# Mutating a minibinder against the protease Prp

The starting design is an 87-residue helical minibinder, and its target is Prp, a ribosomal processing cysteine protease from the Terrabacteria group.

Target sequence: MIQIRIREVDGHFIGLHFSGHAGSDEPGRDLICAAISSIAFGTLNALETMKPQQKLSVEENEIDIEVLNPDQVTDTILRTAYIQCETVRDQNQEFIQIKKEKVK

Starting binder sequence: DDDENEEIIRQLEIILRALRRAIDSLEDKDDDKSRRRRRILRIMYNAVSNFYDLFKELGEDSERARRNAKLIIDDVSDALASFEASQ

A model of the two together, with the target as the first chain:
């Protein structure tokens, strides 16, 4: 199961976390994992290019984005990633879990 | 350096062409599995294309961008190899 967690404060996305893998030997699994990875790394690169002062972590089965200076640009980048991940999850819910979590 | 960035750019271009070919190979297929795969492949294409464009702006000055590019290249290449084997 791929786990995707979005953290938000006052309607702004301030964090995006990817962990796990599809958890099955099904022949479609590699496409799903690669699509999510492509979205995650594209998001990392957009942040490094446009808003380089964010906290980014890449580990073997884990990618974490923490927005230290939230603004409209960072929010748009993370919302775009979220929308793309939801599109991949459509009809693939057995492989991907997405949760939004409010943070105070 | 410049040589590593140019090789990464070349590899990203190869992957984008392979993704386009995979998308095109499903164009006339109308079953649920093919429609889902085509949609996923289009999302991959758009994400890699966006990464590619930004990498050309950023890559020379970012070791992290180079590492991320190599991970994308590996993941997408493996997925395309699996996709082609299943056809």
């Amino acid at each position: 199961m791929i786990q995707i967690r979005i953290r938000e404060v006052d309607g702004h996305f301030i964090g995006l976390h990817f962990s796990g893998h599809a958890g099955s030997d099904e022949p479609g699994r590699d496409l799903i994992c690669a699509a999510i990875s492509s979205i995650a790394f594209g998001t990392l690169n957009a942040l490094e290019t446009m808003k380089p002062q964010q906290k980014l972590s890449v580990e073997e089965n884990e990618i974490d984005i923490e927005v230290l200076n939230p603004d409209q640009v960072t929010d748009t980048i993370l919302r775009t990633a979220y929308i793309q991940c939801e599109t991949v999850r459509d009809q693939n819910q057995e492989f991907i879990q997405i949760k939004k979590e409010k943070v105070k | 350096d410049d040589d590593e960035n140019e090789e990464i750019i070349r590899q990203l271009e190869i992957i984008l062409r392979a993704l386009r070919r995979a998308i095109d190979s499903l164009e006339d297929k109308d079953d649920d599995k093919s429609r889902r795969r085509r949609r996923i492949l289009r999302i991959m294409y758009n994400a890699v294309s966006n990464f590619y464009d930004l990498f050309k702006e950023l890559g020379e000055d970012s070791e992290r961008a180079r590492r991320n590019a190599k991970l994308i290249i590996d993941d997408v290449s493996d997925a395309l190899a699996s996709f082609e084997a299943s056809q």

The binder lays its second and third helices across a mostly helical face of Prp. Helix 2 covers target L31, A34, A35 and I39 with nonpolar side chains, while both helices meet target F41. Binder R39 and R64 form salt bridges with target D90 and E48, and binder D75 and S82 hydrogen-bond to target S37 and D30.

All structures and effects here are computed predictions, assessed at the interface, and none is measured. Each variant mutates the binder and is compared with the running best, initially the starting design.

## What does R to I at position 64 do?

The variant performs about the same in silico and is not kept. Isoleucine cannot form the salt bridge that this helix 3 arginine makes with target E48, which suggests the bridge is dispensable, although the variant's pose is too uncertain to read.

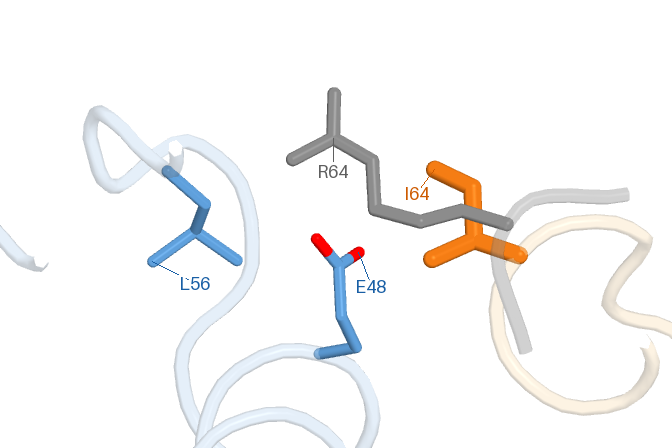
R to I at position 64 near target E48 and L56, with the old side chain gray, the new one orange and target residues blue. Each close-up shows one of several predicted models, with close polar atoms joined by dashes; the text goes by what most predictions agree on, which may be fewer bonds.

## How does D to N at position 75 fare?

It gives a poorer predicted binder. D75, on helix 3, hydrogen-bonds to target S37. Asparagine is similar in size but neutral, so it may accept that bond less well; no reliable pose is available to check.

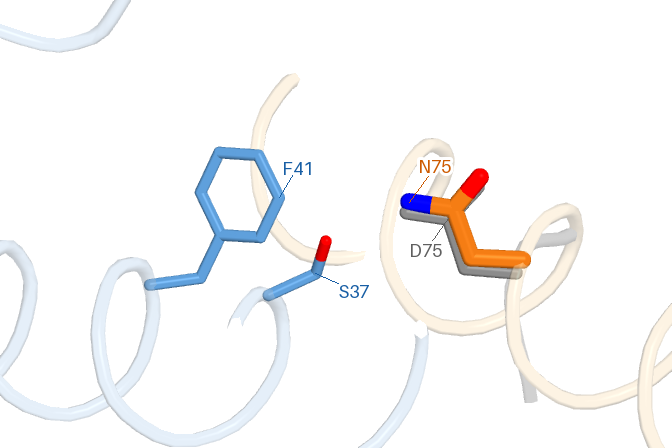
D to N at position 75, with target S37 and F41.

## What comes of R to F at position 64, I to K at 72 and D to E at 75?

Together they underperform in silico. These helix 3 mutations remove the charge paired with target E48, put a charge where isoleucine meets target F41, and lengthen the partner of target S37. The pose is uncertain, and any of them could be responsible.

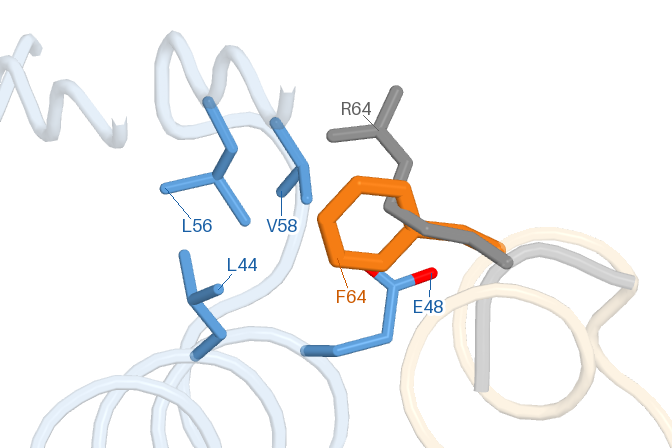
R to F at position 64, with target L44, E48, L56 and V58.

## What happens with R to Y at position 37?

Predicted binding is essentially unchanged, and arginine stays. Tyrosine keeps this helix 2 position against target L31 and also reaches target G28, while binder S82 shifts from target D30 toward P27. The extra reach brings no evident benefit.

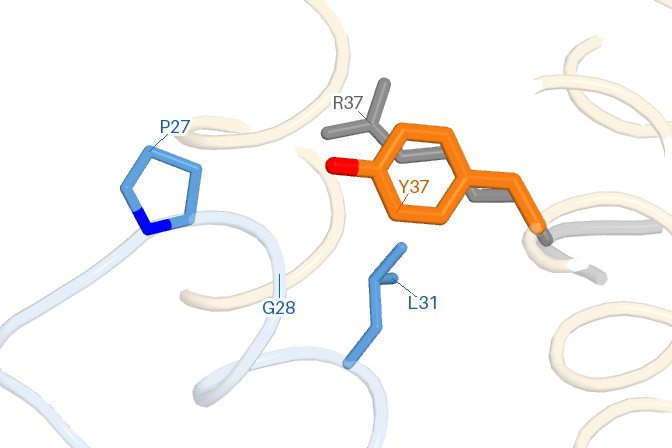
R to Y at position 37, with target P27, G28 and L31.

## What about I to V at position 43, M to R at 44 and E to G at 57?

This variant is a poorer predicted binder, with no dependable pose. Arginine brings charge to where methionine covers nonpolar target L31, A34 and A35, a plausible cost. But valine also trims the side chain facing target I39, T87 and V88, and glycine may loosen helix 2 where E57 has no lasting target contact.

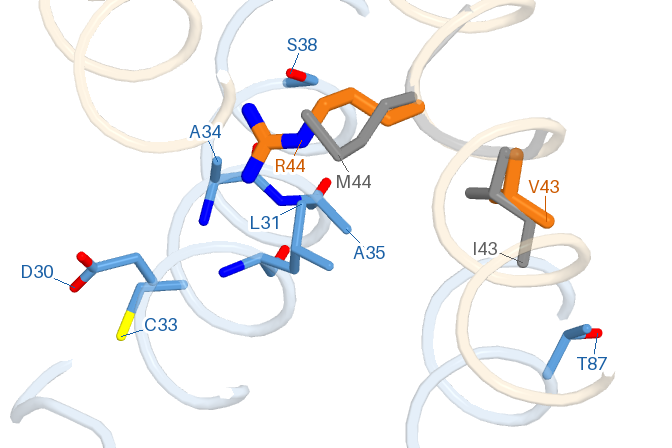
I to V at position 43 and M to R at 44, laid onto the earlier pose, with target L31, A34, A35 and T87.

## How does M to I at position 44 fare?

It outperforms in silico and becomes the running best. Isoleucine covers target L31, A34 and A35 just as methionine does, while binder I43 and A47 lose touch with target I39. The contacts do not explain the gain, though a less flexible nonpolar side chain may suit this patch.

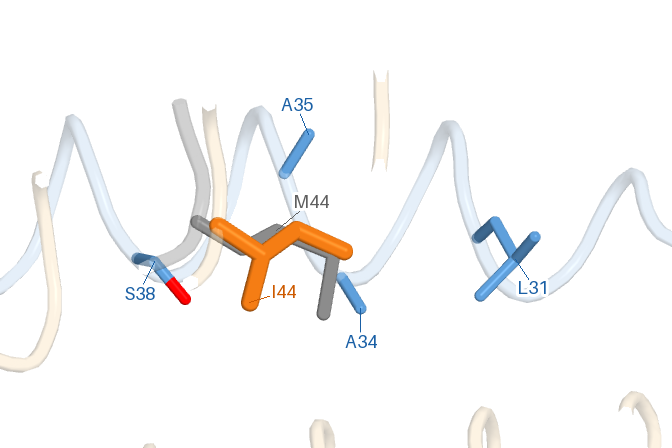
M to I at position 44, with target L31, A34, A35 and S38.

## What does N to G at position 68 do?

The result is a much better predicted binder and the new running best. Asparagine on helix 3 rests against target F41, whereas glycine only grazes it. Binder I40, A47 and F51 now reach target V88, I39 and G42 respectively, although R64 and D75 lose packing with target E48 and S37. Removing the side chain probably makes room for the target's ring and lets helix 2 settle.

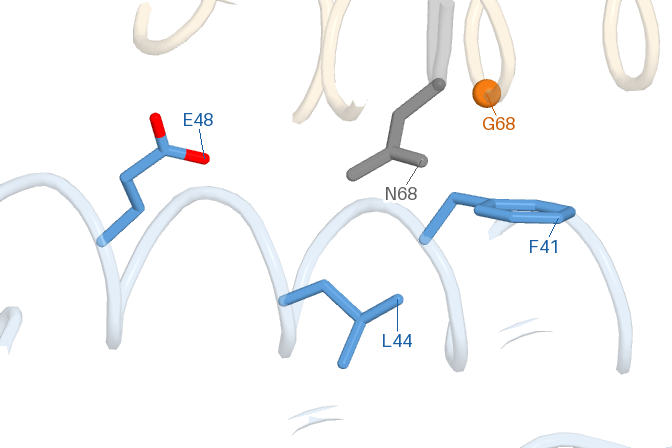
N to G at position 68, with target F41, L44 and E48.

## What comes of I to V at position 43, L to N at 54 and E to A at 84?

The combination outperforms in silico and is carried forward. Valine retains target T87 and V88 and adds I39. Asparagine, on helix 2, stays beside target N45 and trades A46 for T49, polar company that may suit it. Position 84 has no lasting target contact either way. No single mutation can take the credit.

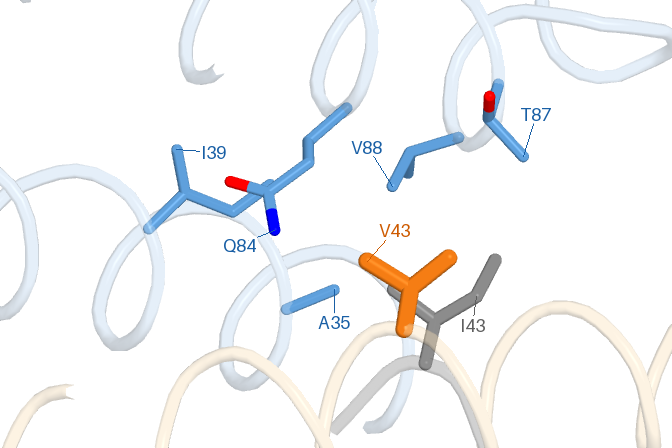
I to V at position 43, with target I39, T87 and V88.

## What about R to W at position 39, F to R at 51 and L to I at 58?

This is a much poorer predicted binder, and its pose is unresolved. The helix 2 mutations remove the salt bridge to target D90, swap the ring lying on target F41, G42 and N45 for a charged chain, and reshape the leucine beside target N45, E48 and T49. Their separate costs are unknown.

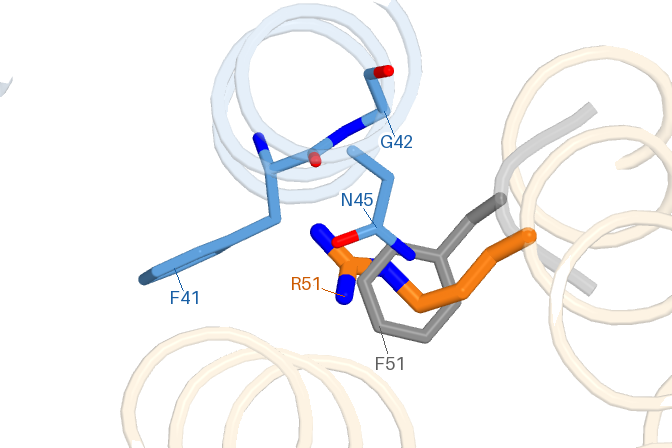
F to R at position 51, laid onto the earlier pose, with target F41, G42 and N45.

## What happens with I to G at position 44?

The variant underperforms sharply in silico. Contact with target L31, A34 and A35 disappears at this position, and binder N54 and E57 lose target T49. The patch appears to need nonpolar bulk, and glycine may also weaken the helix.

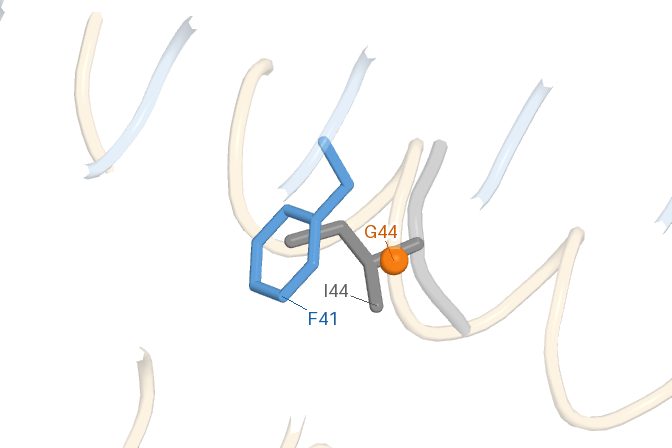
I to G at position 44, with the old binder laid onto the new pose and target F41 drawn.

## What comes of R to Q at position 37, G to D at 68 and A to E at 84?

They make a poorer predicted binder. Glutamine sits closer to target L31, and position 84 remains off the interface. Aspartate meets target F41, while binder N54 and E57 lose target T49 and L58 loses target N45. Crowding at 68 is a likely cause, though it is not isolated here.

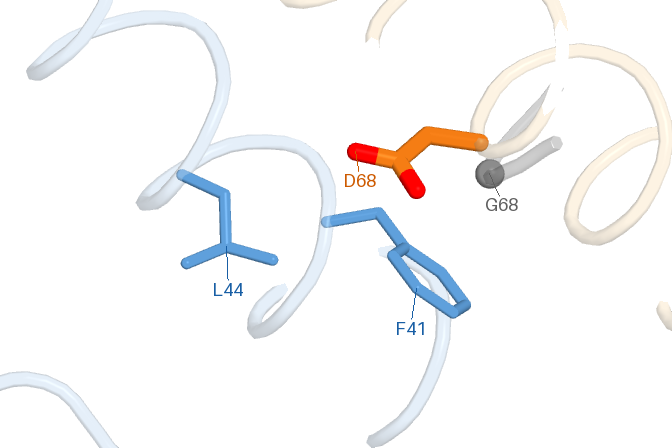
G to D at position 68, with target F41 and L44.

## How does L to Y at position 58 fare?

It underperforms in silico. Leucine spans target N45, E48 and T49, but tyrosine keeps only T49. Binder N54 gains hydrogen bonds to target N45 and T49, while the backbone bond from binder F51 to target N45 is lost. The larger ring seems to fit this end of helix 2 less well.

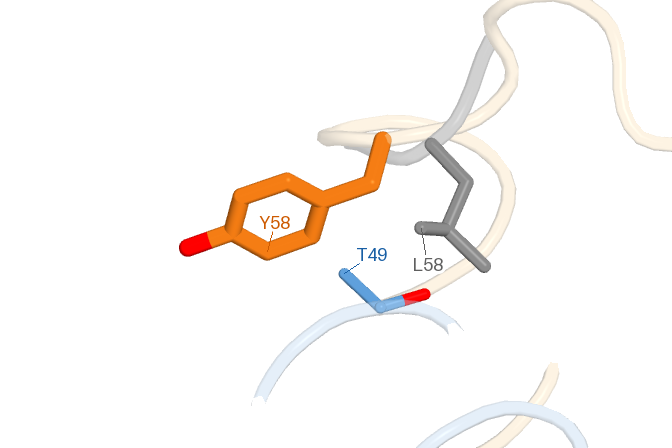
L to Y at position 58, with the old binder laid onto the new pose and target T49 drawn.

## What does V to A at position 48 do?

It makes no clear difference in silico, so valine stays. Both side chains only brush target S38, suggesting that this helix 2 position contributes little directly.

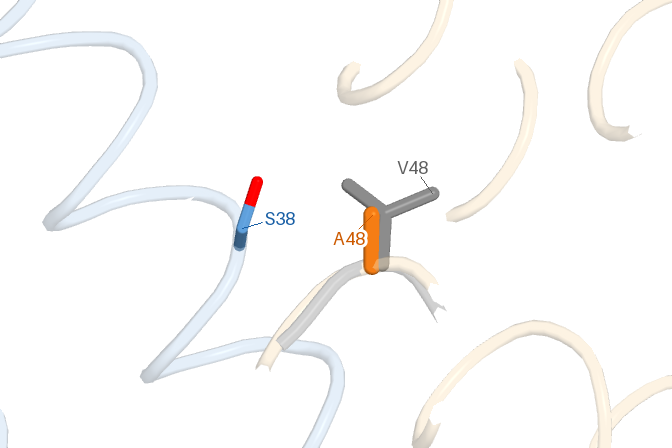
V to A at position 48, with target S38.

## What happens with G to S at position 68?

Serine yields a much poorer predicted binder. It contacts target F41, and binder R64 regains packing with target E48, but binder N54 loses target N45 and T49, and L58 loses target N45. Even a small side chain here apparently props the end of helix 2 away from Prp.

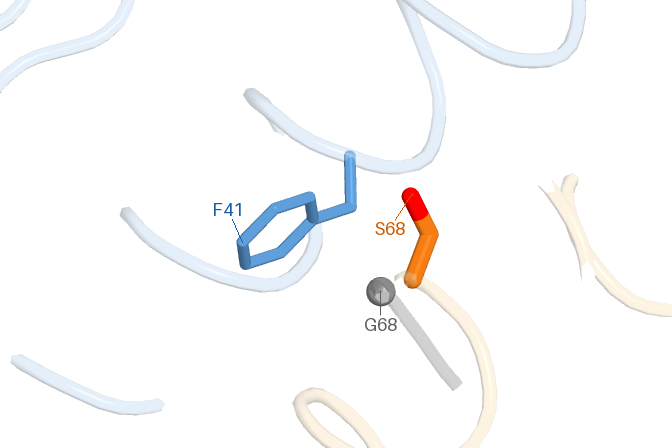
G to S at position 68, with target F41.

## What about R to E at position 37, I to V at 40 and L to F at 41?

This variant is a better predicted binder and becomes the running best. All these helix 2 positions face target L31. Glutamate meets it more fully than arginine does, valine and phenylalanine preserve nonpolar contact, and binder D75 regains packing with target S37. A snugger fit around L31 may be the reason, but the contributions cannot be separated.

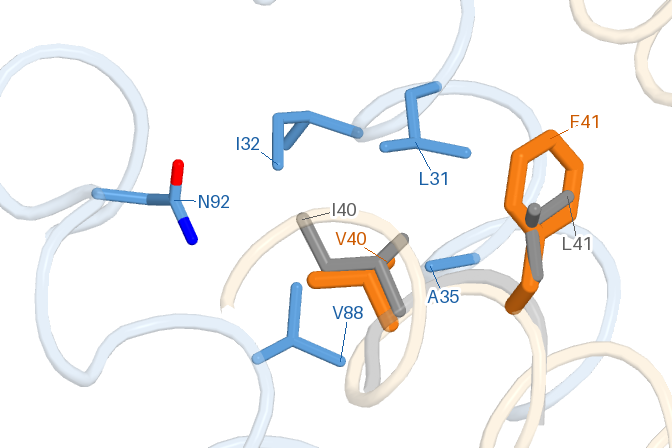
I to V at position 40 and L to F at 41, with target L31, I32, A35 and V88.

## What comes of V to W at position 43, F to N at 51 and L to V at 58?

The variant underperforms badly in silico and has no trustworthy pose. Tryptophan may be too large for the space by target I39, T87 and V88. Meanwhile asparagine removes the ring against target F41, and valine shortens the reach toward target N45, E48 and T49. Any of these could contribute.

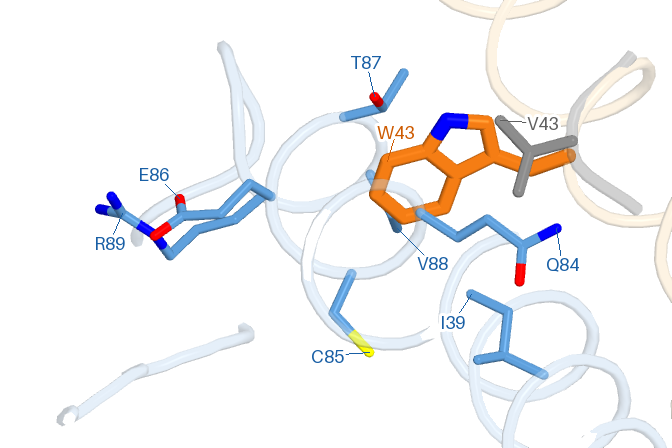
V to W at position 43, laid onto the earlier pose, with target I39, Q84, T87 and V88.

## What about A to G at position 47, F to Y at 55 and S to K at 62?

The result is a poorer predicted binder. Glycine gives up alanine's close fit against target S38 and I39, and lysine loses the hydrogen bond from the binder's loop to target E48. Position 55 only skims target N45 with either ring. Both losses could matter, but neither is tested alone.

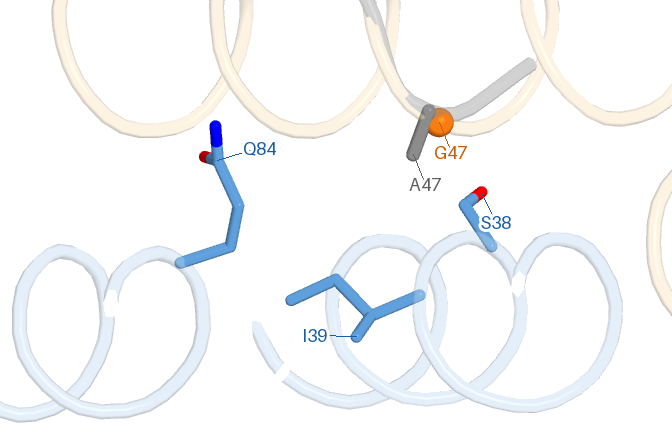
A to G at position 47, with target S38, I39 and Q84.

## How does F to A at position 51 fare?

It underperforms by a wide margin in silico. The backbone hydrogen bond to target N45 survives, but packing against target F41, G42 and N45 vanishes, as does binder N50's hydrogen bond to the backbone of target G42. Glycine leaves an open surface on the target helix, which the ring seems well suited to cover.

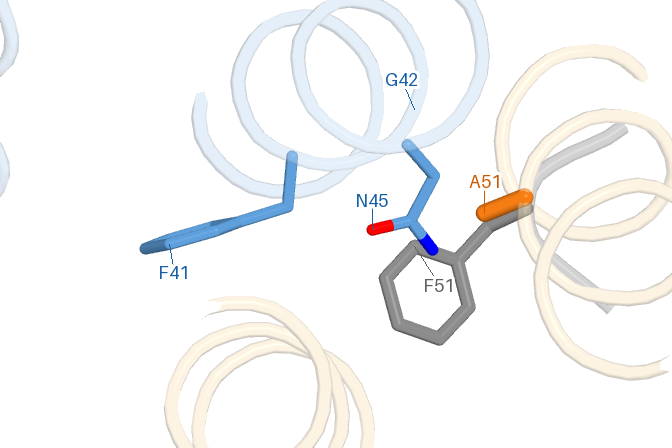
F to A at position 51, with target F41, G42 and N45.

## What comes of A to M at position 47, F to L at 51 and G to N at 68?

They give a much poorer predicted binder. Methionine extends past target S38 and I39 to Q84, and asparagine meets target F41 and hydrogen-bonds to target N45. Leucine, however, loses target F41 and G42, and binder I44 slips off target L31. The outcome fits the other results at 51 and 68, without apportioning blame.

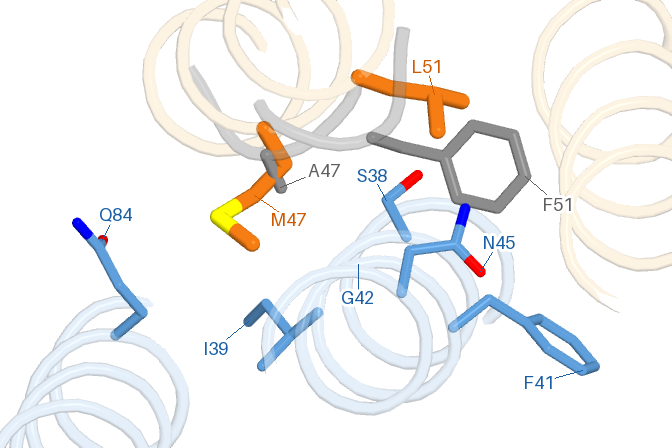
A to M at position 47 and F to L at 51, with target S38, I39, F41, G42, N45 and Q84.

## Which design comes out ahead?

The overall best carries R to E at position 37, I to V at 40, L to F at 41, I to V at 43, M to I at 44, L to N at 54, N to G at 68 and E to A at 84. It is a much better predicted binder than the starting design, with a confidently modelled interface.

Final binder sequence: DDDENEEIIRQLEIILRALRRAIDSLEDKDDDKSRRERRVFRVIYNAVSNFYDNFKELGEDSERARRGAKLIIDDVSDALASFAASQ

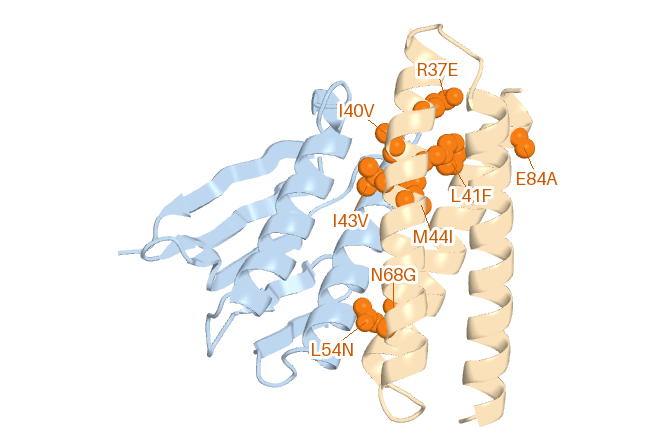
The final complex, with the target pale blue, the binder pale orange and side chains that differ from the start as orange spheres.

## What does this target want from a binder?

The predictions most clearly favor isoleucine at binder position 44 over target L31, A34 and A35, phenylalanine at 51 against target F41 and G42, and glycine at 68 to leave room for target F41. Leucine at 58 is preferred to tyrosine beside target N45, E48 and T49.

Evidence from combined mutations, which is less certain, supports nonpolar residues at binder 40 and 41 around target L31, compact ones at 43 and 47 near target I39, and asparagine at 54. Among polar contacts, the predictions favor keeping binder D75 at target S37, while R64's salt bridge seems less important.

They argue against adding a side chain at 68, stripping the bulk from 44 or 51 and, more tentatively, putting charge at 44 or 51 or large residues at 43 or 47.